# Side-chain replacements in a nanobody against a DUF427 domain-containing protein

The target was a DUF427 domain-containing protein: MTVTGKATATFNGKVIAETDKWEVVEGNVYFPPSSTKSEYFTPNDLTTICPWKGTARYYNIEVNGKVEPGAAWYYPECKERAKHIEGYVAFYKTKVNIEADPSPEQEEQKQKVTEARVV

The starting nanobody, numbered sequentially along its chain, was: EVQLVESGGGLVKPGGSLRLSCAASGFTFSDYSMAWFRQAPGKEREFVSAIYVNGDTYYADSVKGRFTISRDNAKNSLYLQMNSLRAEDTAVYYCARKGGGPGDFREESYGYWGQGTLVTVSS

Predicted starting complex, target first:
Amino acid sequence: MTVTGKATATFNGKVIAETDKWEVVEGNVYFPPSSTKSEYFTPNDLTTICPWKGTARYYNIEVNGKVEPGAAWYYPECKERAKHIEGYVAFYKTKVNIEADPSPEQEEQKQKVTEARVV
Amino acid sequence: EVQLVESGGGLVKPGGSLRLSCAASGFTFSDYSMAWFRQAPGKEREFVSAIYVNGDTYYADSVKGRFTISRDNAKNSLYLQMNSLRAEDTAVYYCARKGGGPGDFREESYGYWGQGTLVTVSS
Repeated sequence: MTVTGKATATFNGKVIAETDKWEVVEGNVYFPPSSTKSEYFTPNDLTTICPWKGTARYYNIEVNGKVEPGAAWYYPECKERAKHIEGYVAFYKTKVNIEADPSPEQEEQKQKVTEARVV
Repeated sequence: EVQLVESGGGLVKPGGSLRLSCAASGFTFSDYSMAWFRQAPGKEREFVSAIYVNGDTYYADSVKGRFTISRDNAKNSLYLQMNSLRAEDTAVYYCARKGGGPGDFREESYGYWGQGTLVTVSS
């Protein structure tokens, strides 16, 4: 589900991803790849397989010497049902602070605020 | 609010069968992968089975061939058919909704949990 507004990912006092448009799948906020600050992300060798999204690959996040291993994932080659998040980056909420506006489906705020948070 | 309510637990003899149900509410059930976990006395909660958004299923090795996970999206319900039960299957069984990231075998990858239903397998 596409959501507009403001979404941020923060780790160790730094904004590491920020976007005005993102996707929500199974309650996770998926940031466009262009919205991440690549200096904080280091690929690692971990993979996991989701039968309907594809194979997830992972990043470690490092800010000012603090490292959180495997804190972010993305799907580089999504299957059909998940094509809209191909390359998008999501984060474990126990490891990274995620703030996202409520979704636009809560129709009260046409021009003021598009609710961007799902779940 | 998200709610998951398990039912169908009870006392059963070894070799017997039980069918667990989980009634879901407060979310679009068909959009989420779902799982069963269990916790035996004095043990960590462990993965039993998952069913994905696309209908694919996975099972822990200890239950393969004996347990069958299924879902009915029209009824917002998740099921676990348990056959050929053994004493080692005695546990509280929990319904869980995916939402904590990848890693389907880890409880940290599930954001919402039911209260559990007790299954006792005893002579």

All structures and binding effects described here were predicted, and none was measured.

## Design 1: Y32->N and V53->M

With Y32->N and V53->M, predicted binding suffered badly against the starting nanobody, which was the first baseline. In CDR1, Y32 had rested against target E26, while V53 in CDR2 had touched target W52 and R81. The variant could not be placed reliably, so the cost of losing the ring could not be separated from that of lengthening the valine. Neither replacement was kept.

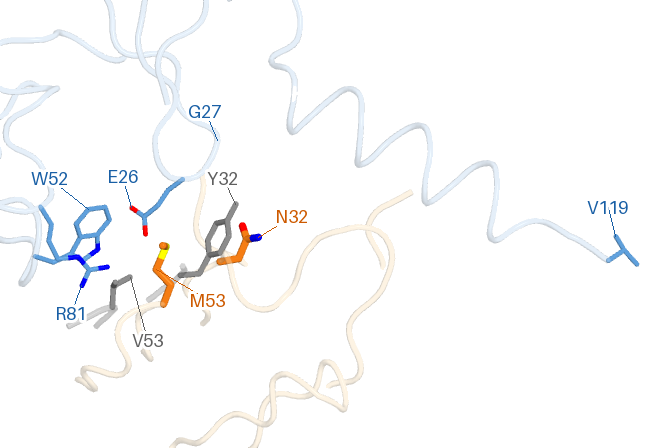
Y32->N and V53->M near target E26, W52 and R81, with old side chains in gray, new ones in orange and target residues in blue. Dashes in these pictures mark polar contacts in a single prediction; only those that persist from model to model count as bonds in the text.

## Design 2: N54->Y and S109->Y

The design carrying N54->Y and S109->Y was predicted to bind more tightly than the baseline. In CDR2, N54 had touched only target W52, whereas the tyrosine reached R81 as well. In CDR3, S109 had lacked a stable partner, and Y109 now lay against target Y92. Binder V53 meanwhile exchanged target R81 for E26, and binder K98 lost its contact with E26.

Both rings plausibly supplied packing surface that the short polar residues could not. The pair was carried forward as the new baseline.

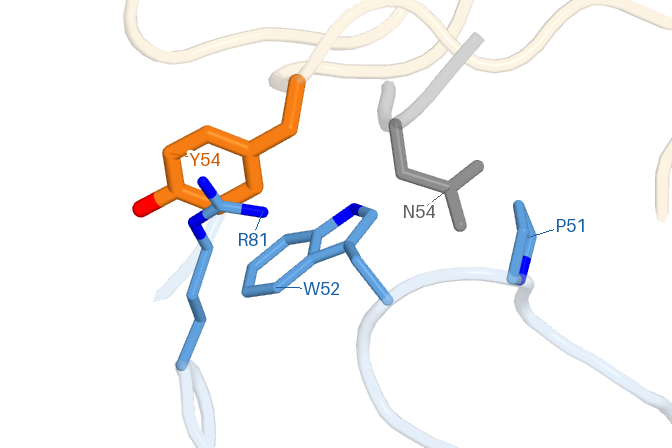
N54->Y beside target P51, W52 and R81.

## Design 3: S33->E and Y52->A

With S33->E and Y52->A, the modelled association deteriorated sharply. S33 in CDR1 had hydrogen-bonded to target E26 through both backbone and side chain, and Y52 in CDR2 had covered target C50, P51 and W52. No dependable complex emerged. Putting one carboxylate beside another and stripping away an aromatic ring were both likely liabilities, and the baseline stood.

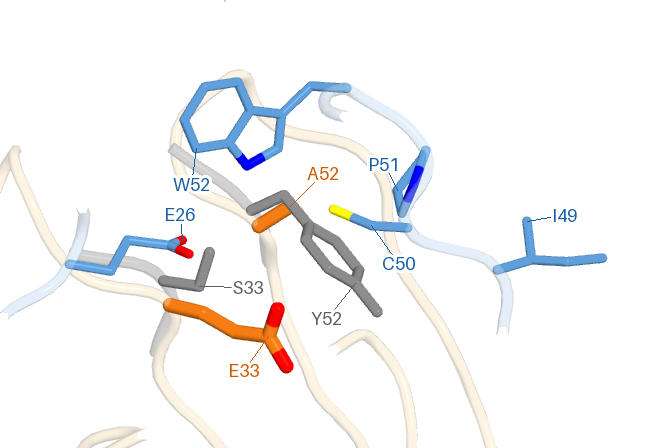
S33->E and Y52->A with target E26, C50, P51 and W52.

## Design 4: S33->T and G100->T

For S33->T with G100->T, predicted binding improved relative to the baseline. T33 kept a side-chain hydrogen bond to target E26, though the backbone bond went. G100 in CDR3 had only grazed target W73 and Y92, whereas T100 packed against Y92 and K93 and hydrogen-bonded to the K93 backbone.

The nanobody also shifted. Its G99 backbone gained a hydrogen bond to target K93, and its P102 backbone traded a bond to target Y92 for bonds to K53 and Y75. A better-seated CDR3 seemed the likely explanation, although either threonine could have contributed. Both entered the baseline.

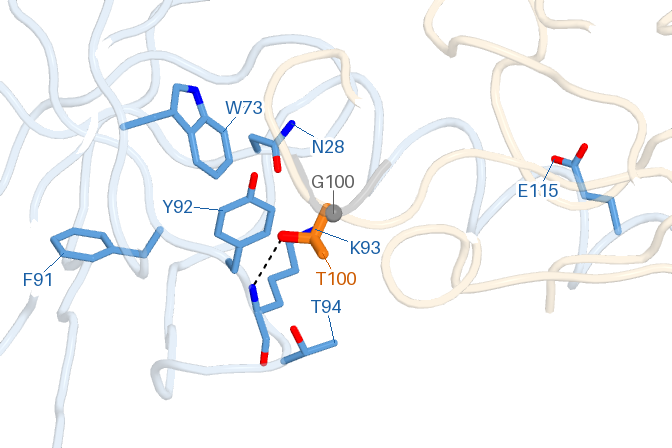
G100->T among target W73, Y92, K93 and T94.

## Design 5: Y32->F and Y54->N

For binding to the target, Y32->F with Y54->N was predicted to be strongly detrimental. F32 lay against target E26 and G27 just as the tyrosine had, but N54 held only target W52 and let go of R81. Binder Y52 lost target C50, and the hydrogen bonds from binder G99 and T100 to target K93 disappeared, although T33 gained a backbone bond to target E26. The local changes pointed toward position 54, without clearing the phenylalanine. The pair was dropped.

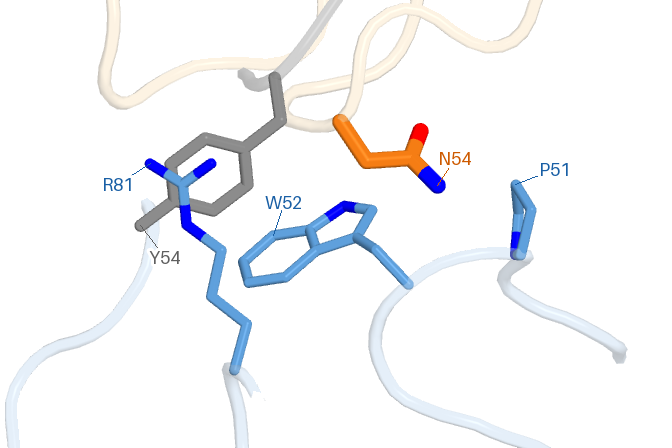
Y54->N next to target P51, W52 and R81.

## Design 6: P102->R and G103->L

When P102->R and G103->L were introduced into CDR3, computed binding suffered severely. P102 had nestled among target A56, Y58, W73, Y75 and Y92, while G103 had made no lasting contact. The variant found no convincing position on the target. A long, charged arginine probably suited this aromatic pocket poorly, and leucine may have disfavored a loop shape that glycine allowed. The baseline was unchanged.

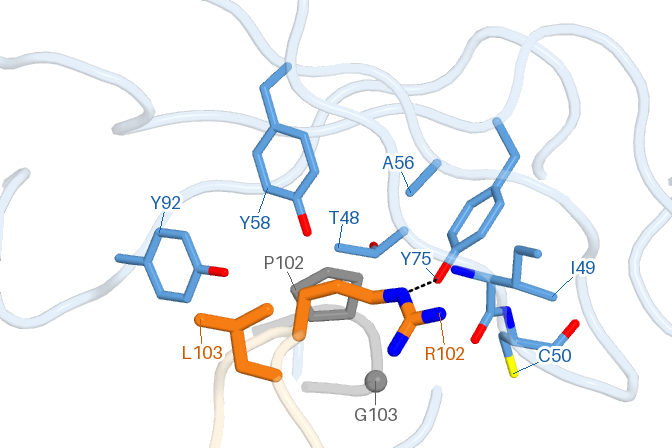
P102->R and G103->L with target A56, Y58, Y75 and Y92.

## Design 7: Y54->N and Y109->S

The design combining Y54->N and Y109->S was expected to bind far more loosely than the baseline. N54 again touched target W52 without reaching R81. S109 gave up both the packing against target Y92 and a hydrogen bond that Y109 made to target K95 in this baseline. Reversing design 2 thus suggested that the tyrosines still mattered as a pair after the nanobody had shifted, and they stayed.

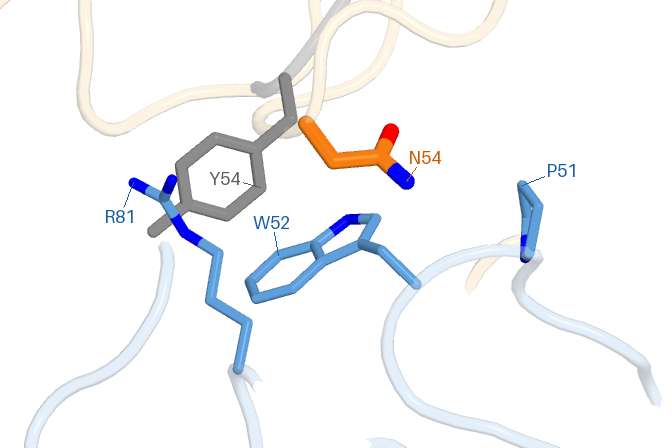
Y54->N alongside target P51, W52 and R81.

## Design 8: Y52->A and Y54->I

With Y52->A and Y54->I, the predicted association weakened greatly. Together, these CDR2 tyrosines had spanned target C50, P51, W52 and R81. Without them, no trustworthy binding arrangement was found. Presumably a methyl group and a branched aliphatic chain could not cover the surface that the broad rings had covered. Neither was adopted.

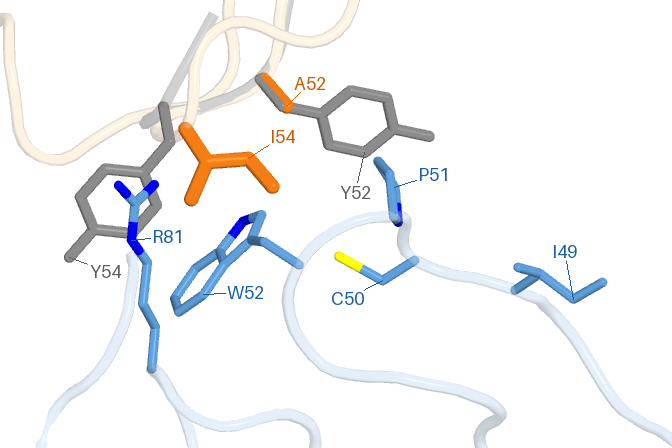
Y52->A and Y54->I laid onto the baseline pose, with target C50, P51, W52 and R81.

## Design 9: G26->Q and Y54->W

For G26->Q with Y54->W, modelled binding fell far below the baseline. Binder G26 in CDR1 had only brushed target Q109, and Y54 had leaned on target W52 and R81. The variant's placement was too uncertain for contacts to explain the result. Tryptophan may have been too bulky, or CDR1 may have needed the flexibility of glycine. Both replacements were discarded.

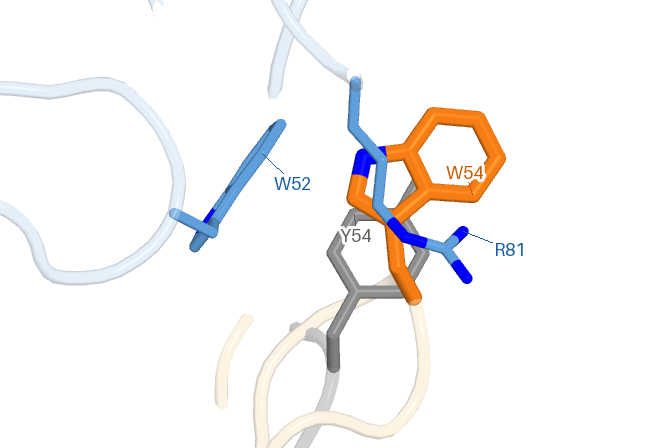
Y54->W beside target W52 and R81.

## Design 10: P102->M and Y109->D

For target binding, P102->M with Y109->D was computed to be highly unfavorable. The replacements removed the proline from its aromatic pocket and the tyrosine from target Y92 and K95, and no well-defined complex remained. Methionine, though hydrophobic, lacked proline's restraint on the backbone, and aspartate offered no ring for packing. Either could have unsettled CDR3, and the baseline was retained.

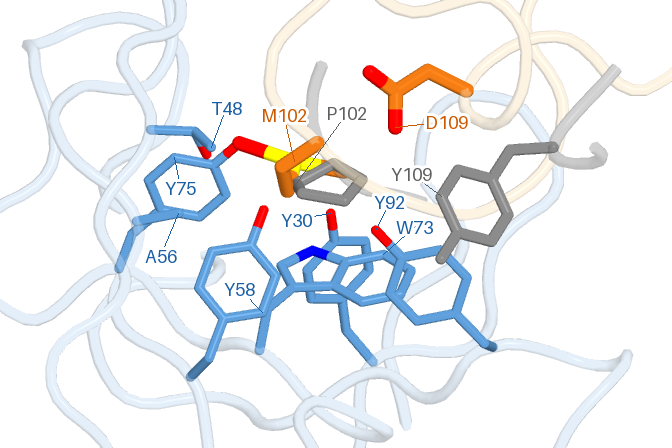
P102->M and Y109->D with target A56, Y58, W73, Y75 and Y92.

## Design 11: F27->W and Y54->M

In the case of F27->W with Y54->M, predicted binding suffered. F27 in CDR1 had skimmed Q109 on a target helix, and W27 made only glancing contact with target E105 and Q109. M54 still reached target W52 and R81.

Elsewhere, binder Y32 and T33 gained hydrogen bonds to target G27 and E26, respectively. However, binder Y52 lost target C50, and P102 lost its backbone bonds to target K53 and Y75. Keeping the same neighbors at position 54 apparently did not guarantee the same overall fit. The design was set aside.

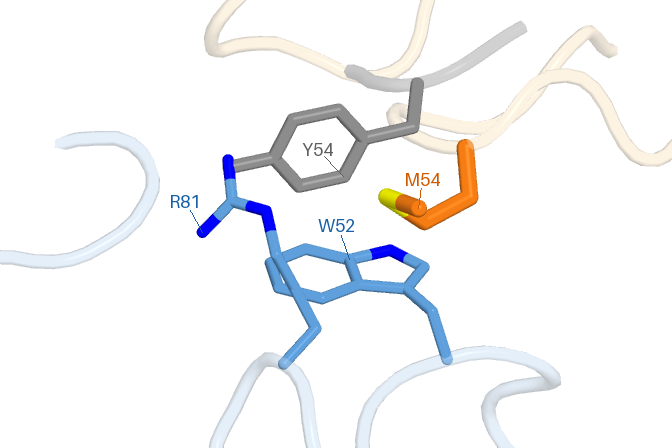
Y54->M with target W52 and R81.

## Design 12: F27->S and G111->F

The design bearing F27->S and G111->F was predicted to bind much more tightly than the baseline. S27 turned a marginal contact with target Q109 into a hydrogen bond. In CDR3, where G111 had had no consistent partner, F111 lay against target K93 and T94.

A small hydroxyl group probably matched the glutamine amide better than either ring tried there, while F111 could use the nonpolar parts of lysine and threonine. Their separate contributions were unresolved, and both joined the baseline.

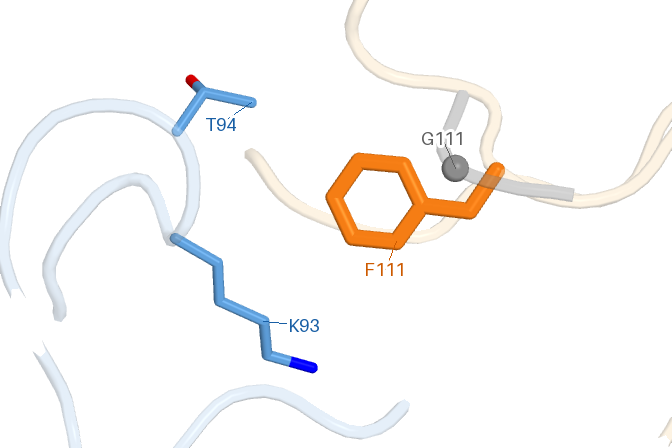
G111->F beside target K93 and T94.

## Design 13: Y54->N and T100->P

With Y54->N and T100->P, the computed association deteriorated steeply. Y54 had contacted target W52 and R81, and T100 had packed against target K93 and bonded to its backbone. The variant had no reliable pose. Proline could not donate that hydrogen bond and may have bent CDR3, but Y54->N had also appeared in other poor designs, so the blame could not be assigned. Neither was carried forward.

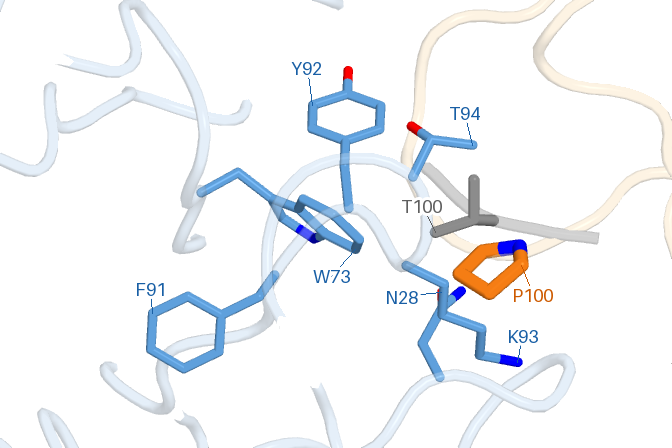
T100->P superimposed on the baseline pose, near target N28, W73, Y92 and K93.

## Design 14: G101->W and D104->Q

For binding, the CDR3 pair G101->W and D104->Q was predicted to be very damaging. The G101 backbone had hydrogen-bonded to target N28, and D104 had both touched and hydrogen-bonded to target Y92. No credible complex was obtained. An indole may have crowded the loop beside P102, and glutamine changed both the reach and the charge at position 104. The baseline remained in place.

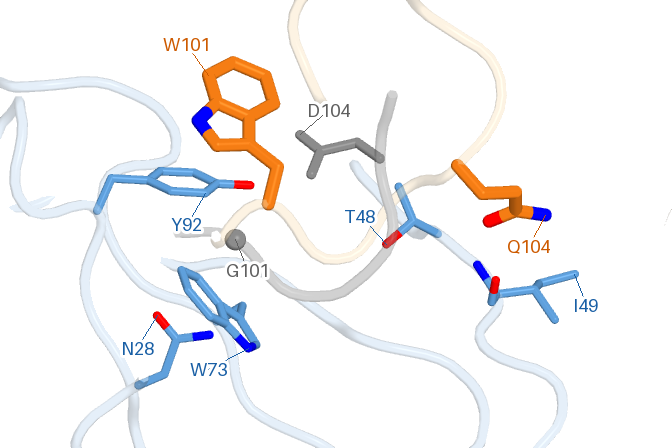
G101->W and D104->Q with target N28, W73 and Y92.

## Design 15: G99->E and F111->N

For G99->E with F111->N, predicted binding dropped far below the baseline. G99 in CDR3 had made a backbone hydrogen bond to target K93. E99 instead formed a salt bridge with that lysine and a backbone bond to target N28. N111 lost the packing against target K93 and T94, and binder T100 lost its hold on K93 while picking up target Y92. The salt bridge apparently could not make up for the other contacts lost around the lysine, and the pair was rejected.

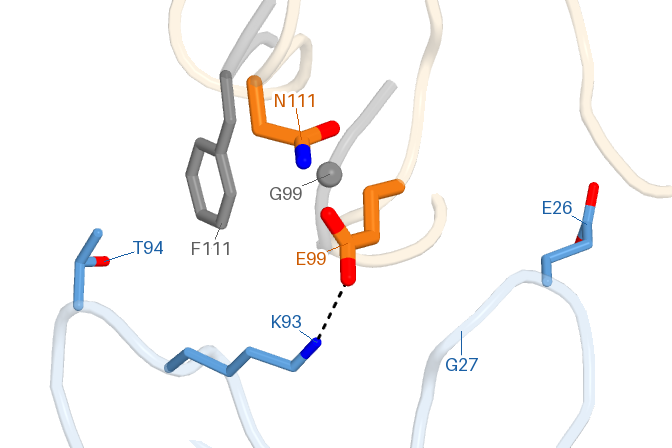
G99->E and F111->N with target E26, G27, K93 and T94.

## The final nanobody and what the target favored

Design 12 was the best overall, with far better predicted binding than the start and a confidently modelled interface. It carried F27->S, S33->T, N54->Y, G100->T, S109->Y and G111->F.

Its sequence was: EVQLVESGGGLVKPGGSLRLSCAASGSTFSDYTMAWFRQAPGKEREFVSAIYVYGDTYYADSVKGRFTISRDNAKNSLYLQMNSLRAEDTAVYYCARKGTGPGDFREEYYFYWGQGTLVTVSS

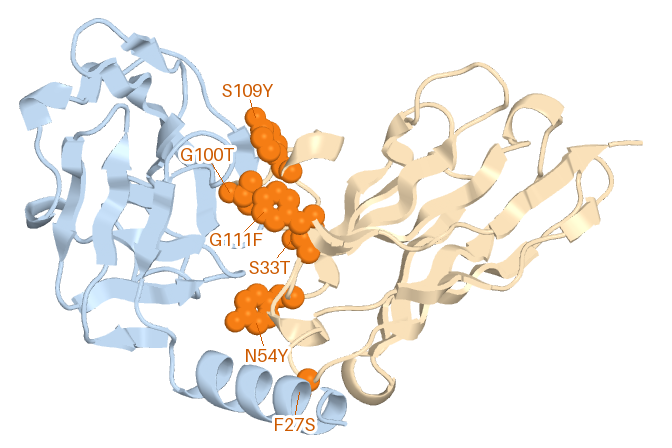
The final complex, with the target in pale blue, the nanobody in pale orange and side chains that differ from the start as orange spheres.

Because replacements always came in pairs, preferences at single positions remained inferences. In CDR3, the predictions favored a compact proline at 102 in the target's aromatic pocket, with glycines at 99, 101 and 103. They also favored a small hydrogen-bond donor at 100 and an aromatic ring at 111 around target K93, and aspartate at 104 and tyrosine at 109 against target Y92.

In CDR2, they favored tyrosines at 52 and 54, flanking V53, over the target patch formed by C50, P51, W52 and R81. In CDR1, they favored small hydroxyl residues at 27 and 33, facing target Q109 and E26 respectively, with the Y32 ring against target E26 and G27.

The predictions argued against trading the interface rings for small or polar residues, replacing Y54 even with tryptophan or methionine, putting an acid at 33, enlarging the glycines at 26, 99, 101 or 103, and disturbing T100 or P102.